# Nanobody design against a Pseudonocardiaceae PH domain-containing protein

The target is a PH domain-containing protein from Pseudonocardiaceae, possibly one domain of a longer chain. The site spans a helical patch and a neighbouring loop and strand.

Target sequence: MRPDLEQRLAVIPRRLRARHGDDARRLDLMLAPDERVRAVTAGPLLGQGNALVVVTDRRILGAGPGWTTSVPYGQLSGVVADRRLVLLSTVTIHAAGRVWALRSPRQAADEFVAAVRQAAGLASPV

Starting nanobody: QVQLVESGGGLVQAGGSLRLSCAASGSISSDDIMGWYRQAPGKQRELVAAINGGGRIVYADSVKGRFTLSRDNAKNTVYLQMNSLKPEDTAVYYCNVDSQGPYWGQGTQVTVSS

Numbering runs sequentially along each chain, without an antibody numbering scheme. All structures and outcomes here are computed predictions, not measurements.

In the starting design, binder I33, L47, R56 and V58 rest on the target's helical patch, which includes R25, R26, D28 and L29. Binder Y37 hydrogen-bonds to target R26, while CDR3 lies along target G66, W67 and T68. This design is the current lead until a step improves on it.

## Step 1: I33→L, A50→I, V58→G

When I33→L, A50→I and V58→G enter the current lead, predicted binding weakens. Binder I33 in CDR1 covers target L29 and M30, while in CDR2, A50 grazes R26 and L29 and V58 rests on R25 and L29. The variant has no reliable pose. Reshaping so much of the cover over L29 may spoil the fit, and none of the replacements is kept.

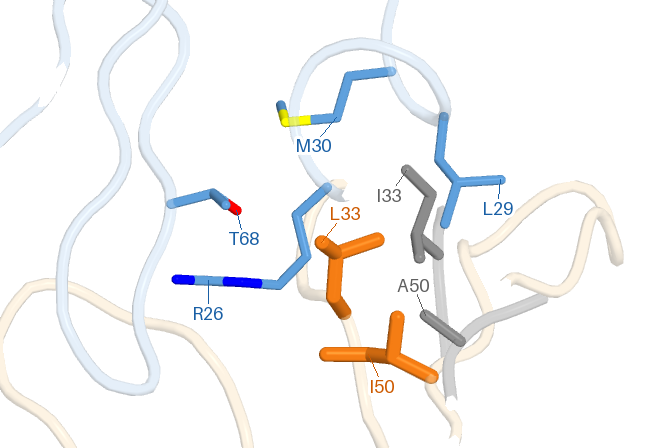
I33→L and A50→I near target R26, L29, M30 and T68, with old side chains gray, new ones orange and target residues blue. Here and below, any dashes link polar atoms that lie close in one sampled model; some don't hold up in repeat predictions, and the text doesn't count them.

## Step 2: P102→G

The thing to know about P102→G is that it strengthens the predicted interaction. The CDR3 proline packs against target W67, whereas glycine only brushes G66 and W67. Lighter contact does not explain a gain, but a freer backbone may let the loop settle along the target strand. G102 joins the current lead.

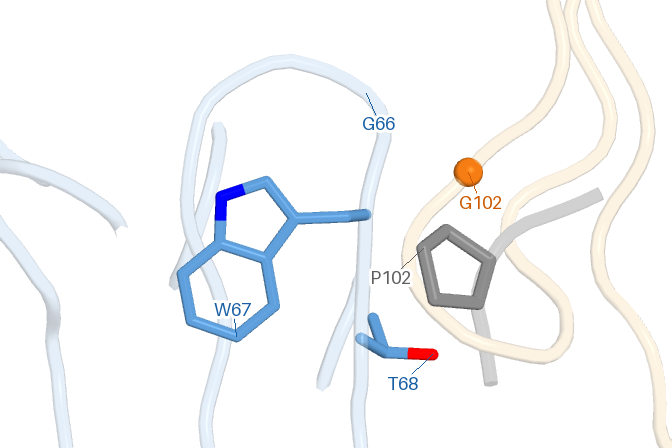
P102→G beside target G66, W67 and T68.

## Step 3: N96→D

The verdict on N96→D is sharply reduced predicted binding. Binder N96 in CDR3 rests on target G66 and hydrogen-bonds to its backbone; with aspartate, the model cannot place the nanobody reliably. Aspartate has a similar shape but is charged and lacks the amide's hydrogen-bond donor, a likely reason for the loss. N96 stays.

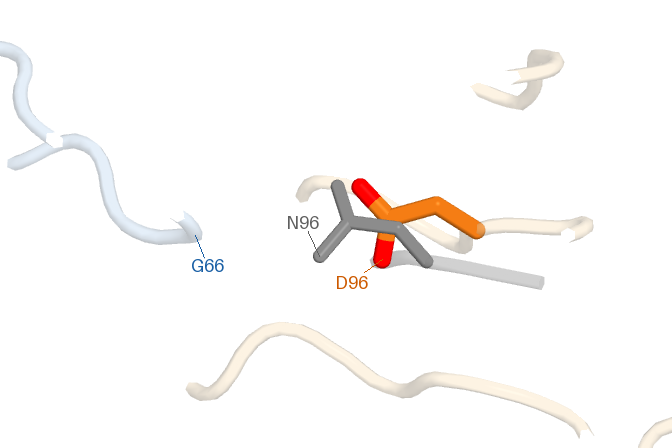
N96→D next to target G66.

## Step 4: V58→N, D98→S, G101→F

Here V58→N, D98→S and G101→F raise predicted binding. Binder N58 keeps valine's contact with target L29 and adds hydrogen bonds to D28 and the R25 backbone. In CDR3, S98 retains aspartate's packing on W67 and T68, and its small hydroxyl bonds to R26 and the G66 backbone. F101, like glycine, only grazes W67.

Binder S99 and Q100 also gain backbone hydrogen bonds to target T68, suggesting strand-like pairing. All three replacements carry forward, with the credit undivided.

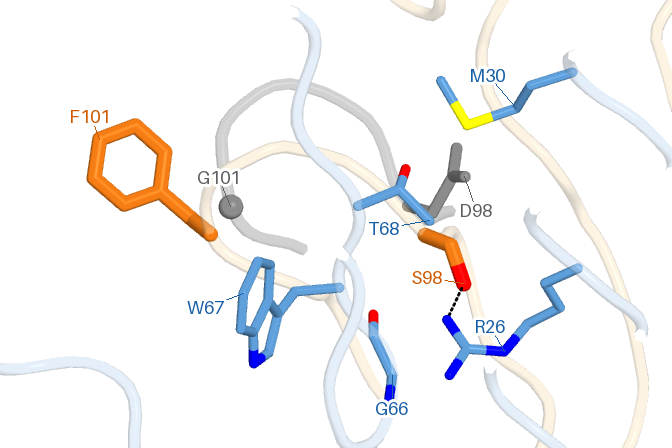
D98→S and G101→F with target R26, M30, G66, W67 and T68.

## Step 5: I57→M, S98→T, Y103→G

The predicted binding call for I57→M, S98→T and Y103→G is a large loss. No dependable pose emerges. Binder I57 and Y103 only skim target L29 and G66, whereas S98 bridges the helix and the loop. Threonine's extra methyl could crowd that junction, though removing the tyrosine could also unsettle CDR3. The current lead stands.

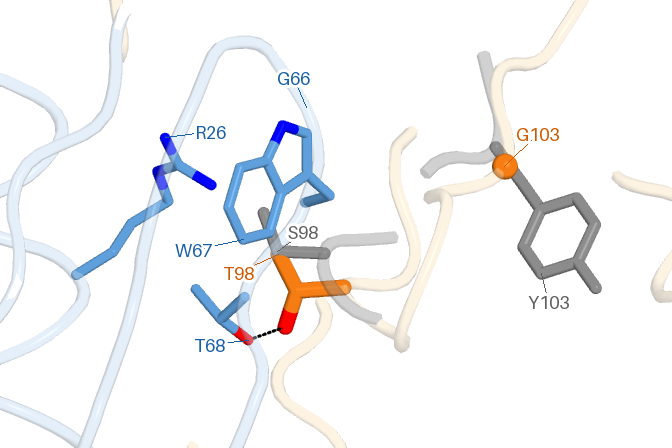
S98→T and Y103→G with target R26, G66, W67 and T68.

## Step 6: R56→K, Q100→A, G102→R

With R56→K, Q100→A and G102→R introduced, modelled binding weakens. In CDR2, K56 preserves the salt bridge to target D28 but loses arginine's bond to that residue's backbone. Binder A100 still pairs with target T68 but gives up glutamine's bond to target R98. Binder R102 gains a bond to target Q48 and packs on W67, evidently too little to compensate. The set is dropped.

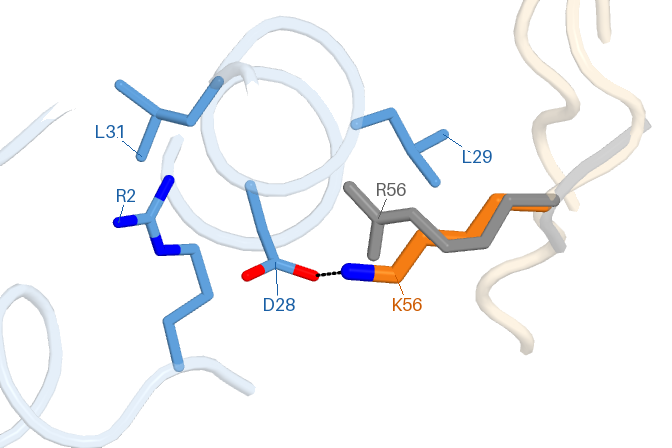
R56→K near target R2, D28, L29 and L31.

## Step 7: N58→L, N96→S, S98→I

Together, N58→L, N96→S and S98→I greatly weaken the predicted interaction. The bound arrangement becomes uncertain. Leucine and isoleucine cannot make the side-chain hydrogen bonds of binder N58 and S98, and serine may be too short to reach target G66 from position 96. Any of these could contribute, and none is retained.

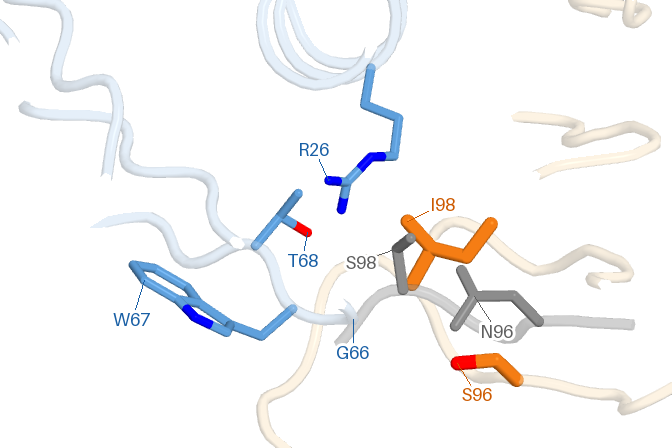
S98→I and N96→S with target R26, G66, W67 and T68.

## Step 8: N96→S, S99→K, G102→L

The verdict on N96→S, S99→K and G102→L is much lower predicted binding. Binder S96 loses steady contact with the target. K99 still has a backbone bond to target T68, and L102 gains packing and a backbone bond at G66. Elsewhere, binder Y37 and S98 both lose their bonds to target R26, and I33 leaves M30, suggesting a disturbed interface core. The current lead is unchanged.

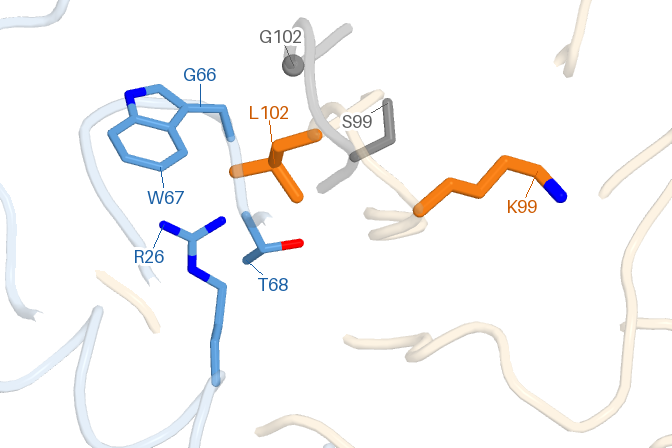
S99→K and G102→L with target R26, G66, W67 and T68.

## Step 9: N58→R

Here N58→R lowers predicted binding. Arginine forms a salt bridge with target D28 and stays on L29, but asparagine's bond to the R25 backbone disappears. Binder R56 loses its own bridge to D28 and bonds to the L29 backbone. The two arginines seem to compete for one carboxylate, so N58 remains.

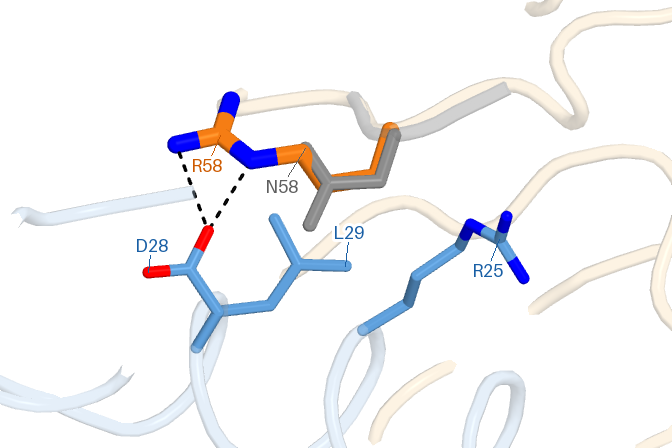
N58→R among target R25, D28 and L29.

## Step 10: I57→T

The predicted binding call for I57→T is essentially no change. Both side chains merely brush target L29 from CDR2. Neighbouring binder N58 trades its hydrogen bonds to target R25 and D28 for packing on R25, so those bonds appear dispensable. The current lead keeps I57 at this step.

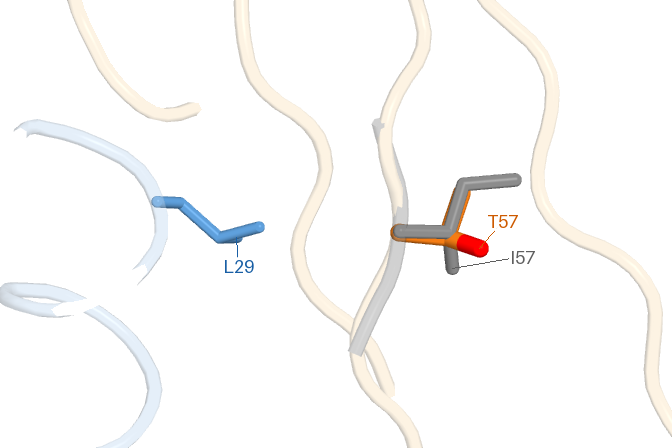
I57→T near target L29.

## Step 11: N52→D

When N52→D enters the current lead, predicted binding falls steeply. Binder N52 in CDR2 hydrogen-bonds to the backbone of target L29, which aspartate hardly touches. As at position 96, an acid probably cannot replace an amide that donates to a backbone carbonyl. New contacts from binder R56 and N58 do not make up for it, and N52 stays.

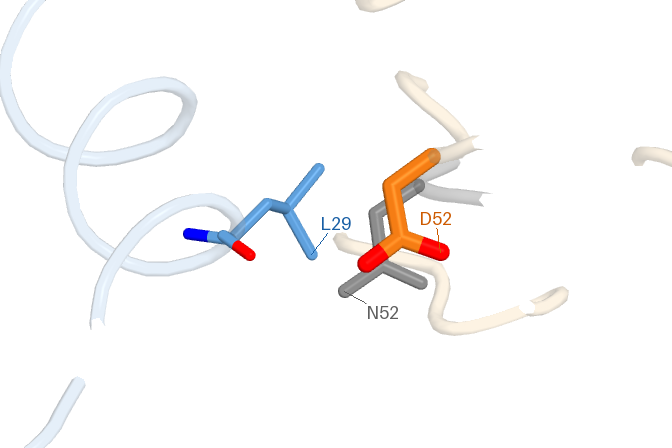
N52→D beside target L29.

## Step 12: I57→L, N96→T, S98→M

The combination of I57→L, N96→T and S98→M severely weakens the modelled interaction. It yields no trustworthy pose. Binder position 57 is peripheral, so suspicion falls on CDR3: threonine may miss the target G66 backbone, and methionine puts bulk where serine's hydroxyl bonds to target R26 and G66. The set is discarded.

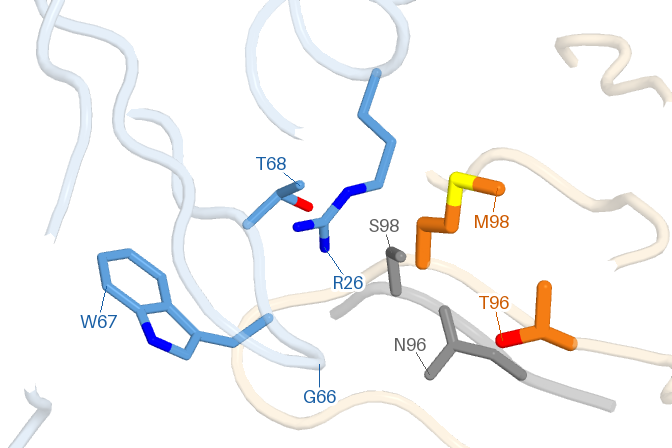
S98→M and N96→T with target R26, G66, W67 and T68.

## Step 13: G53→S, I57→T, Q100→M

The verdict on G53→S, I57→T and Q100→M is improved predicted binding. Binder position 53 has no steady target contact before or after, and T57 still only grazes target L29. Binder M100 keeps the backbone pairing with target T68 and replaces a hydrogen bond to target R98 with packing, plausible given arginine's long aliphatic stem.

Binder N58 and the L47 backbone also gain bonds to target R25, while N58 releases D28. I57→T was neutral alone, which points toward the other replacements without separating them. All three join the current lead.

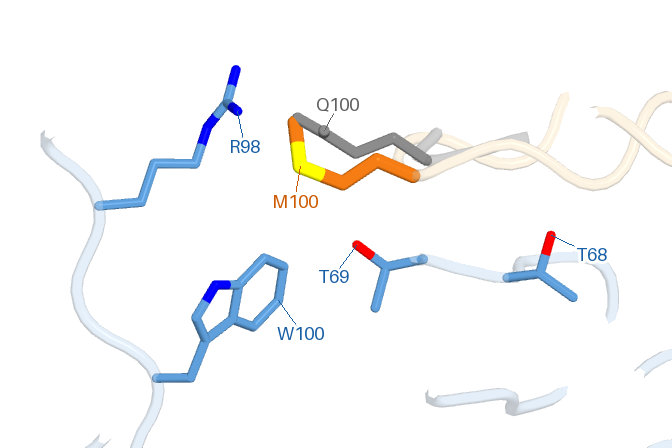
Q100→M with target T68, T69, R98 and W100.

## Step 14: N58→V

Here N58→V lowers predicted binding. Restoring the starting valine preserves packing on target R25 and L29 but removes the hydrogen bond to R25. Binder framework residue L47 also loses its bond and packing there. Asparagine is preferred to valine in this background and is kept.

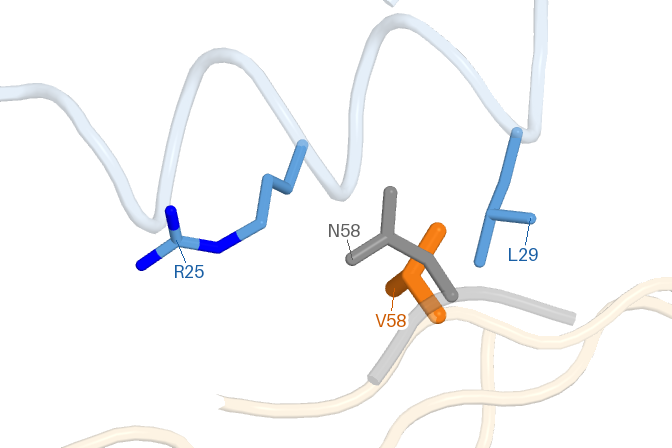
N58→V against target R25 and L29.

## Step 15: G102→E

The predicted binding call for G102→E is a loss. Glutamate packs on target G66 and W67, which glycine barely reaches, but finds no charged partner. Across the interface, binder L47 and N58 lose their bonds to target R25, and N58 returns to D28. As with proline, closer contact does not help, perhaps because the loop needs glycine's flexibility. G102 stays.

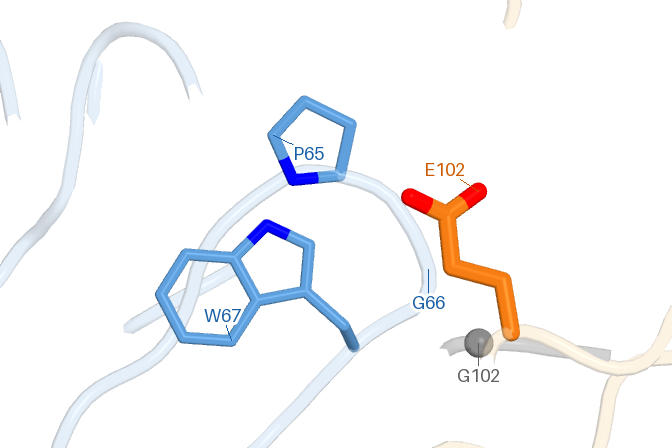
G102→E beside target P65, G66 and W67.

## Step 16: N58→Y

When N58→Y is introduced, predicted binding is left essentially unchanged. Tyrosine packs on target R25 without asparagine's hydrogen bond or its L29 contact, and binder L47 again lets go of R25. Valine suffers similar losses and fares worse, so these contacts alone do not explain the outcome; the broad ring may compensate against arginine. The current lead retains N58.

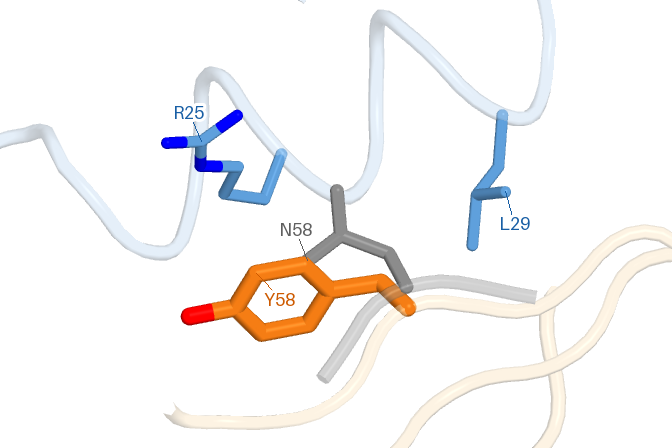
N58→Y near target R25 and L29.

## What the target wants from a binder

The best design comes from step 13 and carries G53→S, I57→T, V58→N, D98→S, Q100→M, G101→F and P102→G. Its interface is modelled confidently, and its predicted binding is far better than the start's.

Final nanobody: QVQLVESGGGLVQAGGSLRLSCAASGSISSDDIMGWYRQAPGKQRELVAAINSGGRTNYADSVKGRFTLSRDNAKNTVYLQMNSLKPEDTAVYYCNVSSMFGYWGQGTQVTVSS

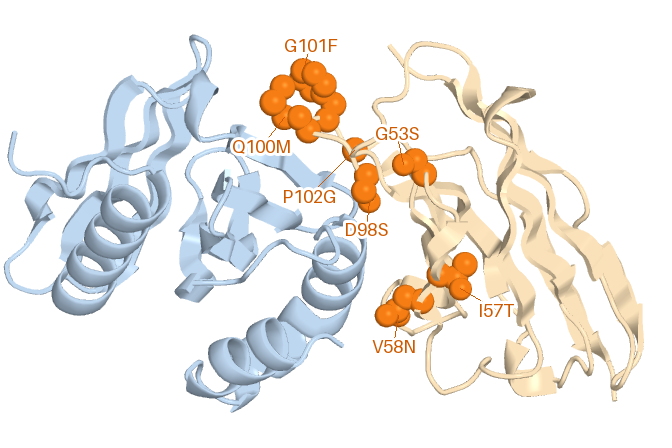
The final complex, with the target pale blue, the binder pale orange and side chains that differ from the start as orange spheres.

Along target G66 to T68, the predictions favor a CDR3 that pairs through its backbone. Binder N96 supplies an amide for the G66 backbone, and a small hydroxyl at 98 links G66 to target R26, which binder Y37 also holds. Glycine is preferred at 102. Methionine at 100 and serine at 98 are supported only as parts of successful combinations.

On the helix, the predictions favor hydrophobic cover from binder I33 over target L29 and M30, an amide at 52 for the L29 backbone, and R56 as the salt-bridge partner of D28. Binder L47 and N58 hold target R25. Tyrosine serves about as well at 58, and 57 accepts isoleucine or threonine.

The predictions argue most clearly against aspartate at binder 52 or 96, and also against arginine or valine at 58 and proline or glutamate at 102. Every variant that replaces N96 or enlarges S98 fares much worse, although the enlargements are tested only alongside other replacements.